The target is a thioesterase from Pseudomonadota.

Target sequence: MPPGRDAFRFWTEEKLRNADTDQFGHVNNAAVASLFEAGRMELFGNRPEDPDAAPLQIVVVRLLMNYHKELYYPGQVAIGTVVTRVGRTSFDLAQGLFLGSTCFASSEATCVAIDPASRQPAPIPAAMRGYLAAPHRAGGSRP

Starting minibinder sequence: MSLSEVDYLGLSEEEALEKAREFLRELQKERGGTPSVLIYNRMDKDGNMHTYVAELSADGTIRTFKAKSLLN

Computed backbone of the complex, before any changes:
């Protein structure tokens, strides 16, 4: 069953592009993946800067996407994101792709913190862990 | 190996594809035939990313393949 908007805490707005569609106007699966990526990148980009922290790379190692309904160009969509688990070196996200109240696709992602120098999993830094655990304001940038 | 666990160690290409297929087969048993895509990213010893995809179609078929990375 598709999730509702209330399942998500962090919101990103995106405008659908004609380039995201097939010849019949259907938003293709690769474009849906890119829309979920935009939501994750915005979540990560809003984290507090820590000038004393070592560099950190976040890699999505597993992504499950479910396609509930065909999405058509044009339109403005909202991507909801919520952190569902925080482990030592990894965390999970759930996302939903919405036009109005209708969920067109949902996803579950596992992300790993990587030390870019060693290219190995590393513990999530405390500031990042606090950010991932904190409630994000519902409806802040909600369409 | 649990489907919720991240294993960053080097699965062979064949192991990664079979793992993705088995995950979708189990999901199909649990949730029915909702079209789905499962993507694994794996980093090898040299730092190169490898992307493995399994697709569950509405008709219940599963196909797997290696692709350029779709995850960041």
């Amino acid at each position: 069953m598709p999730p509702g908007r209330d399942a998500f805490r962090f919101w990103t707005e995106e405008k659908l592009r004609n380039a995201d569609t097939d010849q019949f106007g259907h938003v293709n699966n690769a474009a849906v993946a890119s829309l979920f990526e935009a939501g994750r990148m915005e979540l990560f980009g809003n984290r507090p800067e820590d000038p004393d922290a070592a560099p950190l790379q976040i890699v999505v190692v597993r992504l499950l996407m479910n396609y509930h309904k065909e999405l058509y160009y044009p339109g403005q969509v909202a991507i909801g994101t919520v952190v569902t688990r925080v482990g030592r070196t990894s965390f999970d996200l759930a996302q939903g792709l919405f036009l109005g109240s209708t969920c067109f696709a949902s996803s579950e992602a596992t992300c790993v913190a990587i030390d870019p120098a060693s290219r190995q999993p590393a513990p999530i830094p405390a500031a990042m862990r606090g950010y991932l655990a904190a409630p994000h304001r519902a409806g802040g940038s909600r369409p | 190996m649990s489907l919720s666990e991240v294993d960053y160690l080097g699965l062979s290409e064949e192991e990664a594809l079979e793992k993705a297929r088995e995950f979708l087969r189990e999901l199909q048993k649990e949730r029915g035939g909702t079209p789905s895509v499962l993507i694994y990213n794996r980093m090898d010893k040299d730092g190169n990313m490898h992307t493995y995809v399994a697709e569950l179609s509405a008709d219940g078929t599963i196909r797997t393949f290696k692709a350029k990375s779709l995850l960041n």

All structures and binding changes are computed rather than measured, reflecting how a predictive model rates each variant's interface.

Trial 1 edits the starting binder, changing leucine 24 to glutamate, serine 36 to threonine and leucine 71 to isoleucine. The predicted effect is strongly negative. In the binder's helix, Glu24 loses a marginal contact with target Leu64. Thr36, on the first strand, keeps the hydrogen bond to target Asn66 and adds packing against Leu64, while loop residue Ile71 still rests on target Val60 and Leu63. These modest differences do not explain the drop. The starting design remains the template, the running best on which each trial builds.

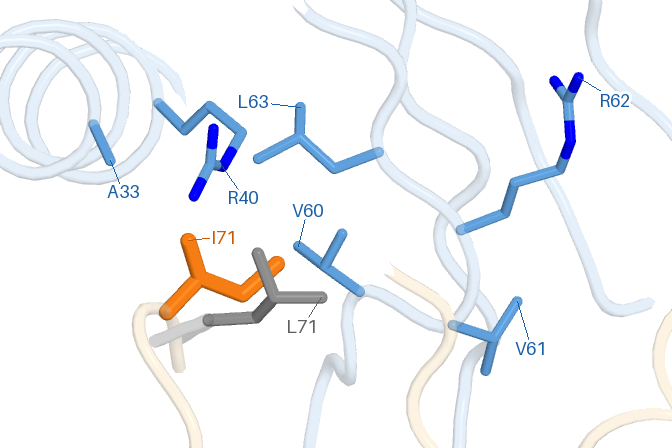
Leucine 71 to isoleucine near target Val60 and Leu63, with the old side chain gray, the new one orange and target residues blue. Each close-up shows one of several predicted models, with close polar atoms joined by dashes; the discussion ignores those that don't recur across predictions.

Trial 2 changes glutamate 55 to isoleucine, leucine 71 to phenylalanine and asparagine 72 to serine, with a roughly neutral predicted effect. Position 55, on the second strand, has no stable target contact in either form. Phe71 gives up the packing on target Val60 and Leu63, and Ser72 loses faint contacts with target Glu37 and Met41. This suggests that the binder's tail contributes little in this template, which is retained.

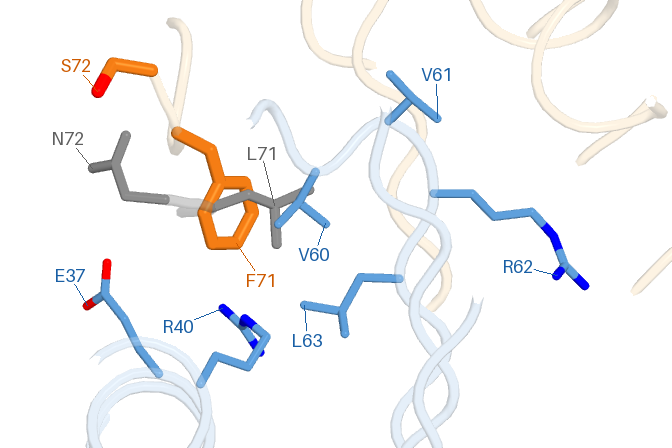
Leucine 71 to phenylalanine and asparagine 72 to serine, near target Glu37, Val60 and Leu63.

Trial 3 changes glutamate 30 to lysine, and the predicted effect is positive. Neither side chain at this helix position engages the target, although binder Phe23 gains packing on target Arg62. The charge reversal therefore probably acts indirectly. Lys30 enters the template.

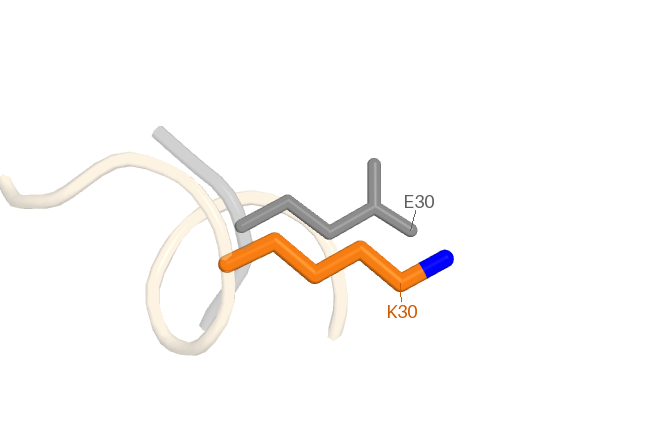
Glutamate 30 to lysine, with no target residue near enough to draw.

Trial 4 combines arginine 31 to glutamine with valine 37 to threonine. The pair has a positive predicted effect. Arg31, in the helix, only grazes target Asn66 in the template, whereas Gln31 hydrogen-bonds to it. On the first strand, Thr37 preserves valine's branched shape, its backbone pairing with target Met65 and its packing on Met65 and Tyr67, while adding a hydrogen bond to Tyr67. The binder also shifts, so that Leu71 packs against target Leu63 and Asn72 forms a backbone hydrogen bond to target Arg40. The new polar contacts plausibly help, though neither edit is isolated. Both are carried forward.

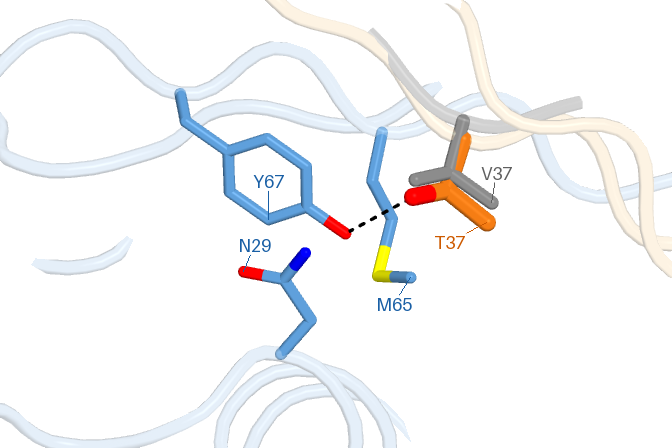
Valine 37 to threonine, beside target Asn29, Met65 and Tyr67.

In trial 5, tyrosine 40 to tryptophan and asparagine 72 to serine give a negative predicted effect. On the first strand, Tyr40 lightly contacts target Val61 and Arg62, but the larger Trp40 brushes only Val61. Ser72 trades the bond to target Arg40 for one to Glu37. That bond to Arg40 is absent from the template of trial 2, which may be why serine is tolerated there. Neither edit is kept.

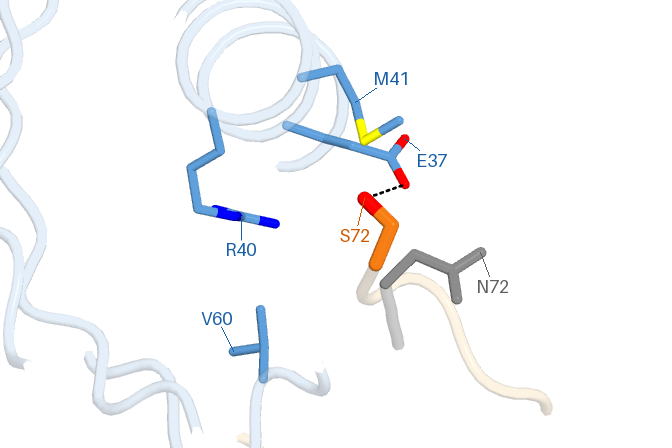
Asparagine 72 to serine, with target Glu37, Arg40 and Met41.

Trial 6 changes leucine 27 to isoleucine and asparagine 72 to glutamate. Its predicted effect is negative. Ile27 still lies against target Leu64, but its helix neighbors lose contacts: Phe23 with target Leu64, and Gln31 with target Asn66. Glu72 also gives up the bond to target Arg40. New hydrogen bonds from binder Glu5 to target Thr89 and Ser90 apparently fail to compensate, and the template stands.

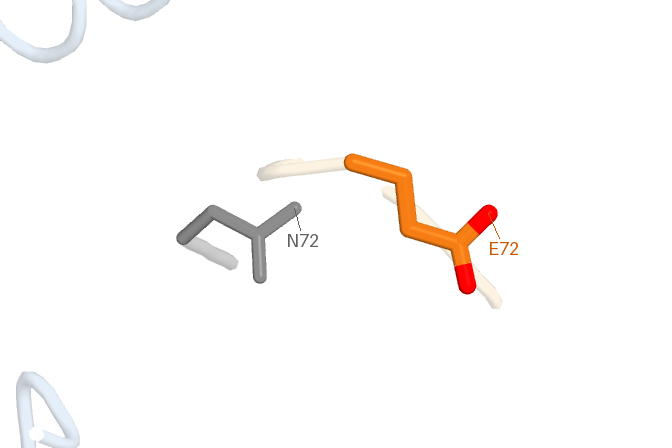
Asparagine 72 to glutamate, with the old binder overlaid on the new pose and no target residue within drawing range.

Trial 7 changes leucine 3 to phenylalanine and leucine 9 to alanine in the N-terminal loop. The predicted effect is negative, so both are dropped. Phe3 leaves target Pro121 for Arg62, Leu64, Glu108 and Thr110, while the short Ala9 loses the packing on target Val61. The pose shifts, and binder Asn72 loses its bond to target Arg40. The losses seem to outweigh the ring's broader contact.

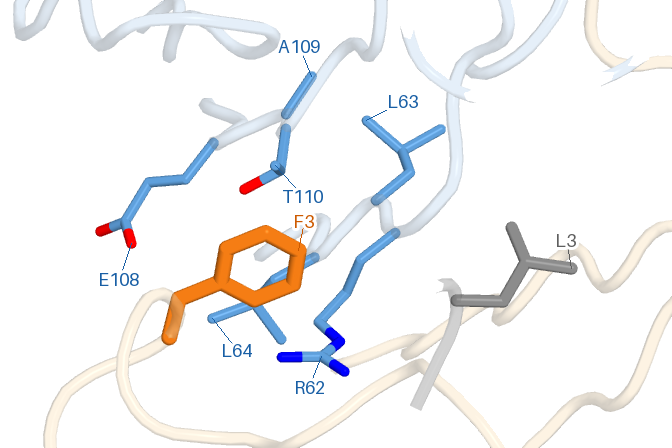
Leucine 3 to phenylalanine near target Arg62, Leu64 and Glu108, with the old binder overlaid on the new pose.

Trial 8 introduces methionine 1 to tyrosine, tyrosine 8 to isoleucine and threonine 34 to glutamate, all in loops, with a negative predicted effect. Glu34 settles against target Tyr67 and His68 and hydrogen-bonds to the latter. However, Tyr1 finds no lasting contact, and Ile8 loses tyrosine's packing on target Arg62. Aromatic rings often pair well with arginine, so that loss may matter. The template is unchanged.

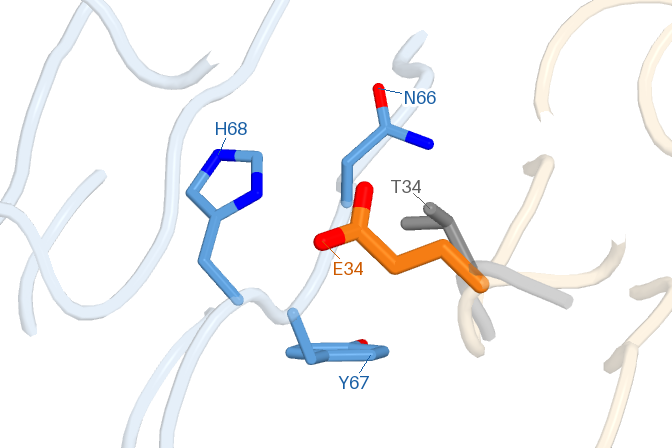
Threonine 34 to glutamate, beside target Asn66, Tyr67 and His68.

Trial 9 changes leucine 3 to isoleucine, leucine 9 to aspartate and phenylalanine 23 to tryptophan. Together they have a negative predicted effect and are discarded. Ile3 moves from target Pro121 to Arg62, Leu63, Leu64 and Glu108. The charged Asp9 abandons hydrophobic target Val61, and the bulky Trp23 only skims target Leu64, where phenylalanine packs. Binder Asn72 also loses its bond to target Arg40. The resemblance to trial 7 suggests that Leu9's contact is useful, though position 3 changes both times.

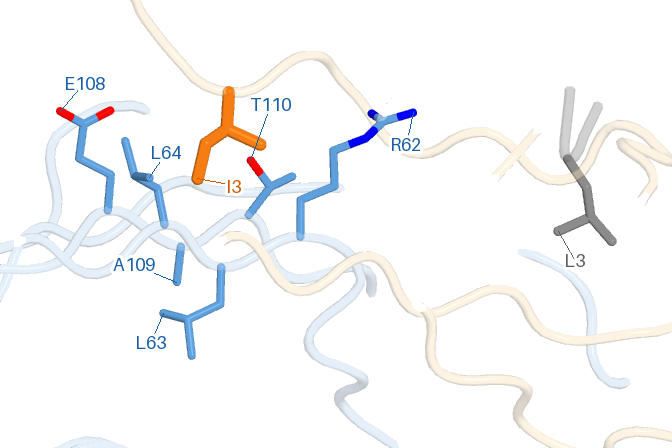
Leucine 3 to isoleucine near target Arg62, Leu63, Leu64 and Glu108, with the old binder overlaid on the new pose.

For trial 10, the edits are glutamine 31 to serine, threonine 37 to valine and leucine 38 to valine. The predicted effect is large and negative. The shorter Ser31 no longer bonds to target Asn66, and Val37 lacks the hydroxyl to bond with target Tyr67, undoing two gains of trial 4. On the first strand, Val38 keeps only a glancing contact with target Leu64. These losses probably add up, despite a new hydrogen bond from binder Tyr8 to target Arg62. None of the edits is retained.

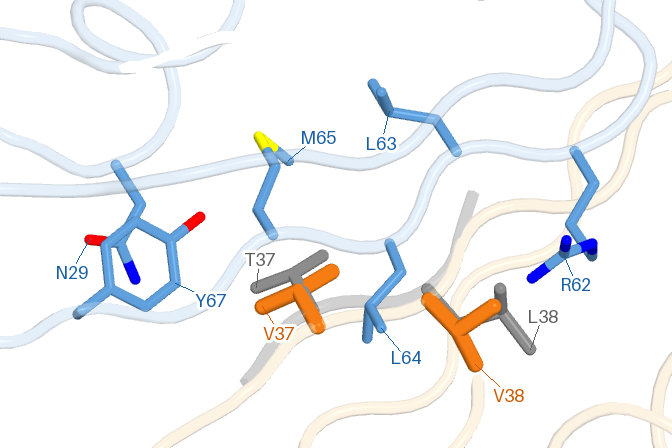
Threonine 37 to valine and leucine 38 to valine, against target Leu64, Met65 and Tyr67.

Trial 11 changes glycine 47 to tryptophan on the second strand, and its predicted effect is negative. Where glycine scarcely reaches target Arg119, the indole packs against target Gln57, Ile114, Pro116 and Arg119. Meanwhile, binder Leu71 loses its packing on target Val60 and Leu63. Accommodating the ring may disturb the fit elsewhere, although a similar tail loss is tolerated in trial 2. Gly47 stays.

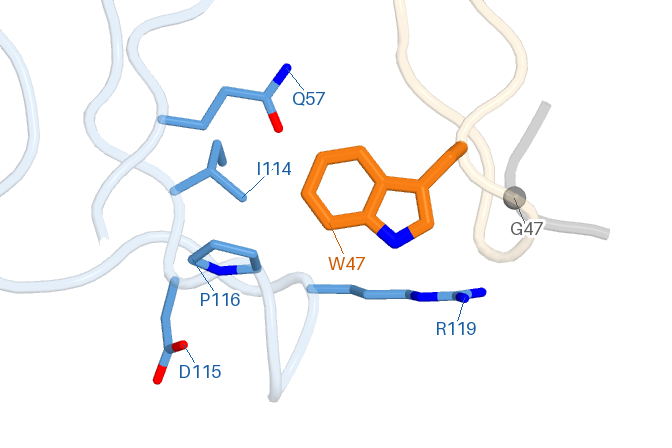
Glycine 47 to tryptophan near target Gln57, Ile114, Pro116 and Arg119, with the old binder overlaid on the new pose.

Trial 12 pairs serine 36 to valine with asparagine 41 to aspartate, both on the first strand. A strongly negative predicted effect follows. Val36 packs against target Leu64 but cannot make serine's hydrogen bond to target Asn66. Asp41 retains backbone pairing with target Val61 but loses the bond to the backbone of target Val60, probably because its carboxylate lacks asparagine's hydrogen donor. Either loss could contribute, and the template is kept.

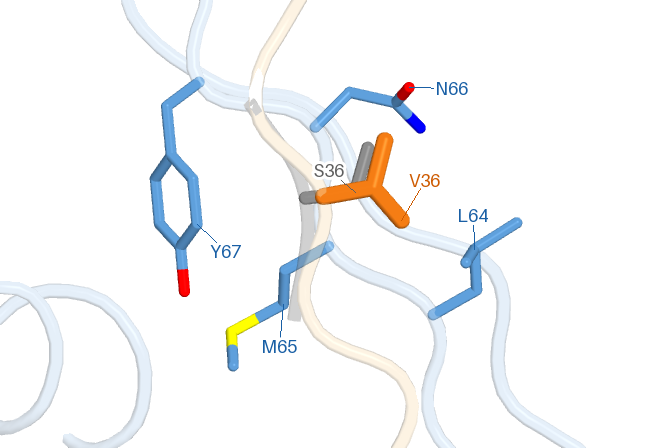
Serine 36 to valine, with target Leu64 and Asn66.

In trial 13, aspartate 7 to valine and tyrosine 40 to glutamate have essentially no predicted effect. The salt bridge from the binder's N-terminal loop to target Arg62 disappears, while Glu40 forms another with the same arginine and packs against it. One acidic partner may simply replace the other. The edits are not adopted.

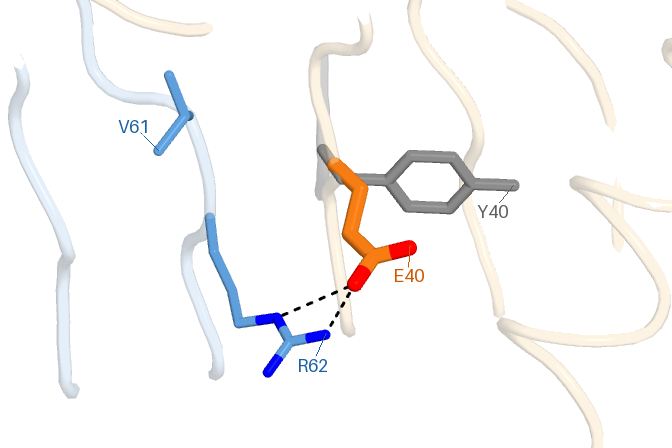
Tyrosine 40 to glutamate, beside target Val61 and Arg62.

Trial 14 changes glycine 47 to serine and asparagine 72 to glutamate. The predicted effect is negative. Ser47 gains packing and a backbone hydrogen bond with target Arg119. Glu72, however, loses the bond to target Arg40 and approaches the likewise acidic target Glu37. Repulsion may contribute here, while the lost bond is shared with trial 6. The template stays as it is.

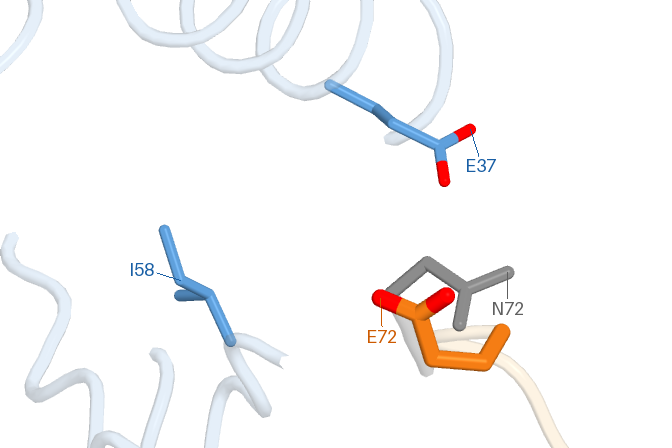
Asparagine 72 to glutamate, near target Glu37 and Ile58.

Trial 15 changes proline 35 to tyrosine, methionine 43 to lysine and methionine 49 to valine. Their predicted effect is strongly negative, and they are set aside. Tyr35, just before the first strand, preserves the backbone pairing and packing with target Tyr67. Lys43 places a positive charge near target Arg119, and Val49 loses a slight contact with target Val59. The binder shifts, costing Thr37 its packing on target Met65 and its hydrogen bond to Tyr67. This disturbance of the strand is a plausible cause.

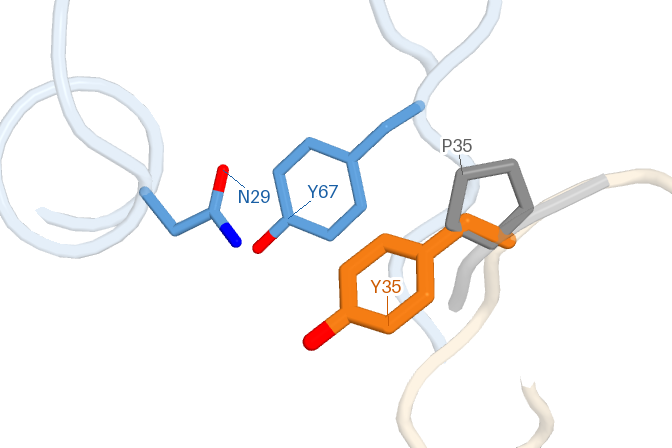
Proline 35 to tyrosine, with target Asn29 and Tyr67.

Trial 16 combines valine 6 to isoleucine, isoleucine 39 to methionine and serine 69 to arginine, with a positive predicted effect. In the N-terminal loop, Ile6 exchanges packing on target Val112 for a backbone hydrogen bond to target Arg62. Met39 maintains the first strand's backbone pairing and packing with target Leu63. In the tail, where Ser69 has no stable partner, Arg69 forms a salt bridge with target Glu37. Charge complementarity is a reasonable explanation, but the contributions cannot be separated. All three edits join the template.

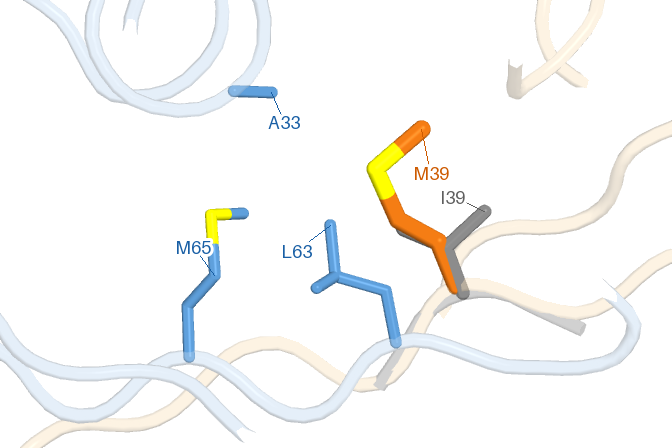
Isoleucine 39 to methionine, among target Ala33, Leu63 and Met65.

Trial 17 changes leucine 27 to valine, serine 36 to glutamine and methionine 43 to histidine. The predicted effect is strongly negative. The shorter Val27 loses contact with target Leu64, as does His43 with target Arg119. Gln36 still hydrogen-bonds to target Asn66 and now packs against it, but binder Gln31 and Thr34 lose their hold on that residue, possibly through crowding. These edits are not kept.

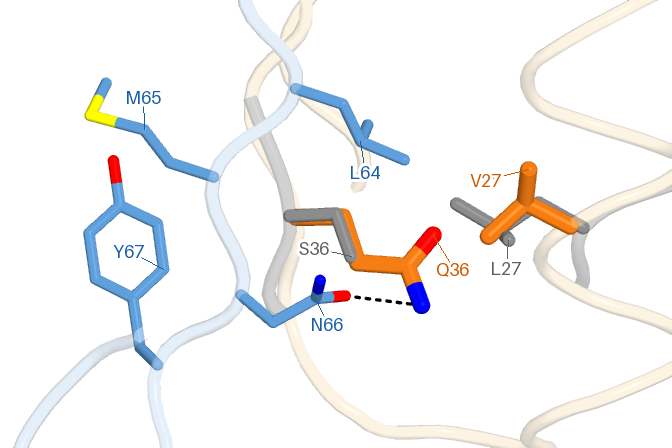
Serine 36 to glutamine and leucine 27 to valine, near target Leu64 and Asn66.

The best design is the template from trial 16, which carries Ile6, Lys30, Gln31, Thr37, Met39 and Arg69. Relative to the start, the combined predicted effect is strongly positive, and the interface is modelled with confidence.

Final sequence: MSLSEIDYLGLSEEEALEKAREFLRELQKKQGGTPSTLMYNRMDKDGNMHTYVAELSADGTIRTFKAKRLLN

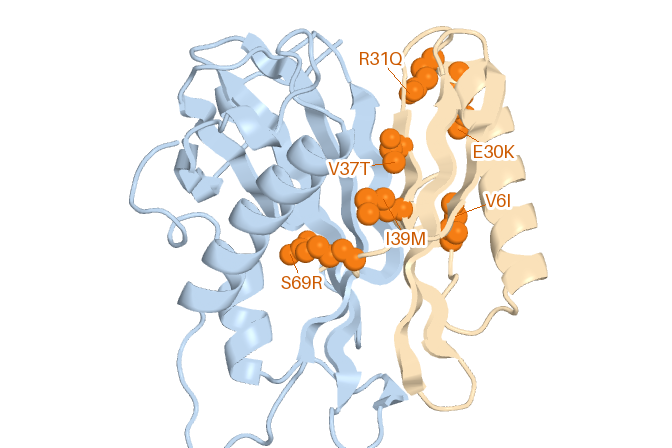
The final complex, with the target pale blue, the binder pale orange and side chains that differ from the start as orange spheres.

The predictions favor a binder that pairs with the target's strand, using the backbone at positions 35, 37, 39 and 41 to meet target Tyr67, Met65, Leu63 and Val61. Precisely sized polar side chains support this pairing: Gln31 and Ser36 for target Asn66, Thr37 for target Tyr67, and Asn41 for the backbone of target Val60. Hydrophobic residues complete it, with Phe23, Leu27 and Leu38 around target Leu64, Met39 on target Leu63 and Leu9 on target Val61. At the periphery, the favored design has Lys30 in the helix, a positive Arg69 facing target Glu37, and a neutral Asn72 beside target Arg40.

The predictions disfavor shortening the leucines that cover target Val61 and Leu64, removing the strand's side-chain hydrogen bonds, replacing binder Ser36 or Met43, and placing glutamate at position 72, although all of these lessons come from combined edits. Tryptophan at position 47 is disfavored on its own, showing that added local contact need not improve predicted binding.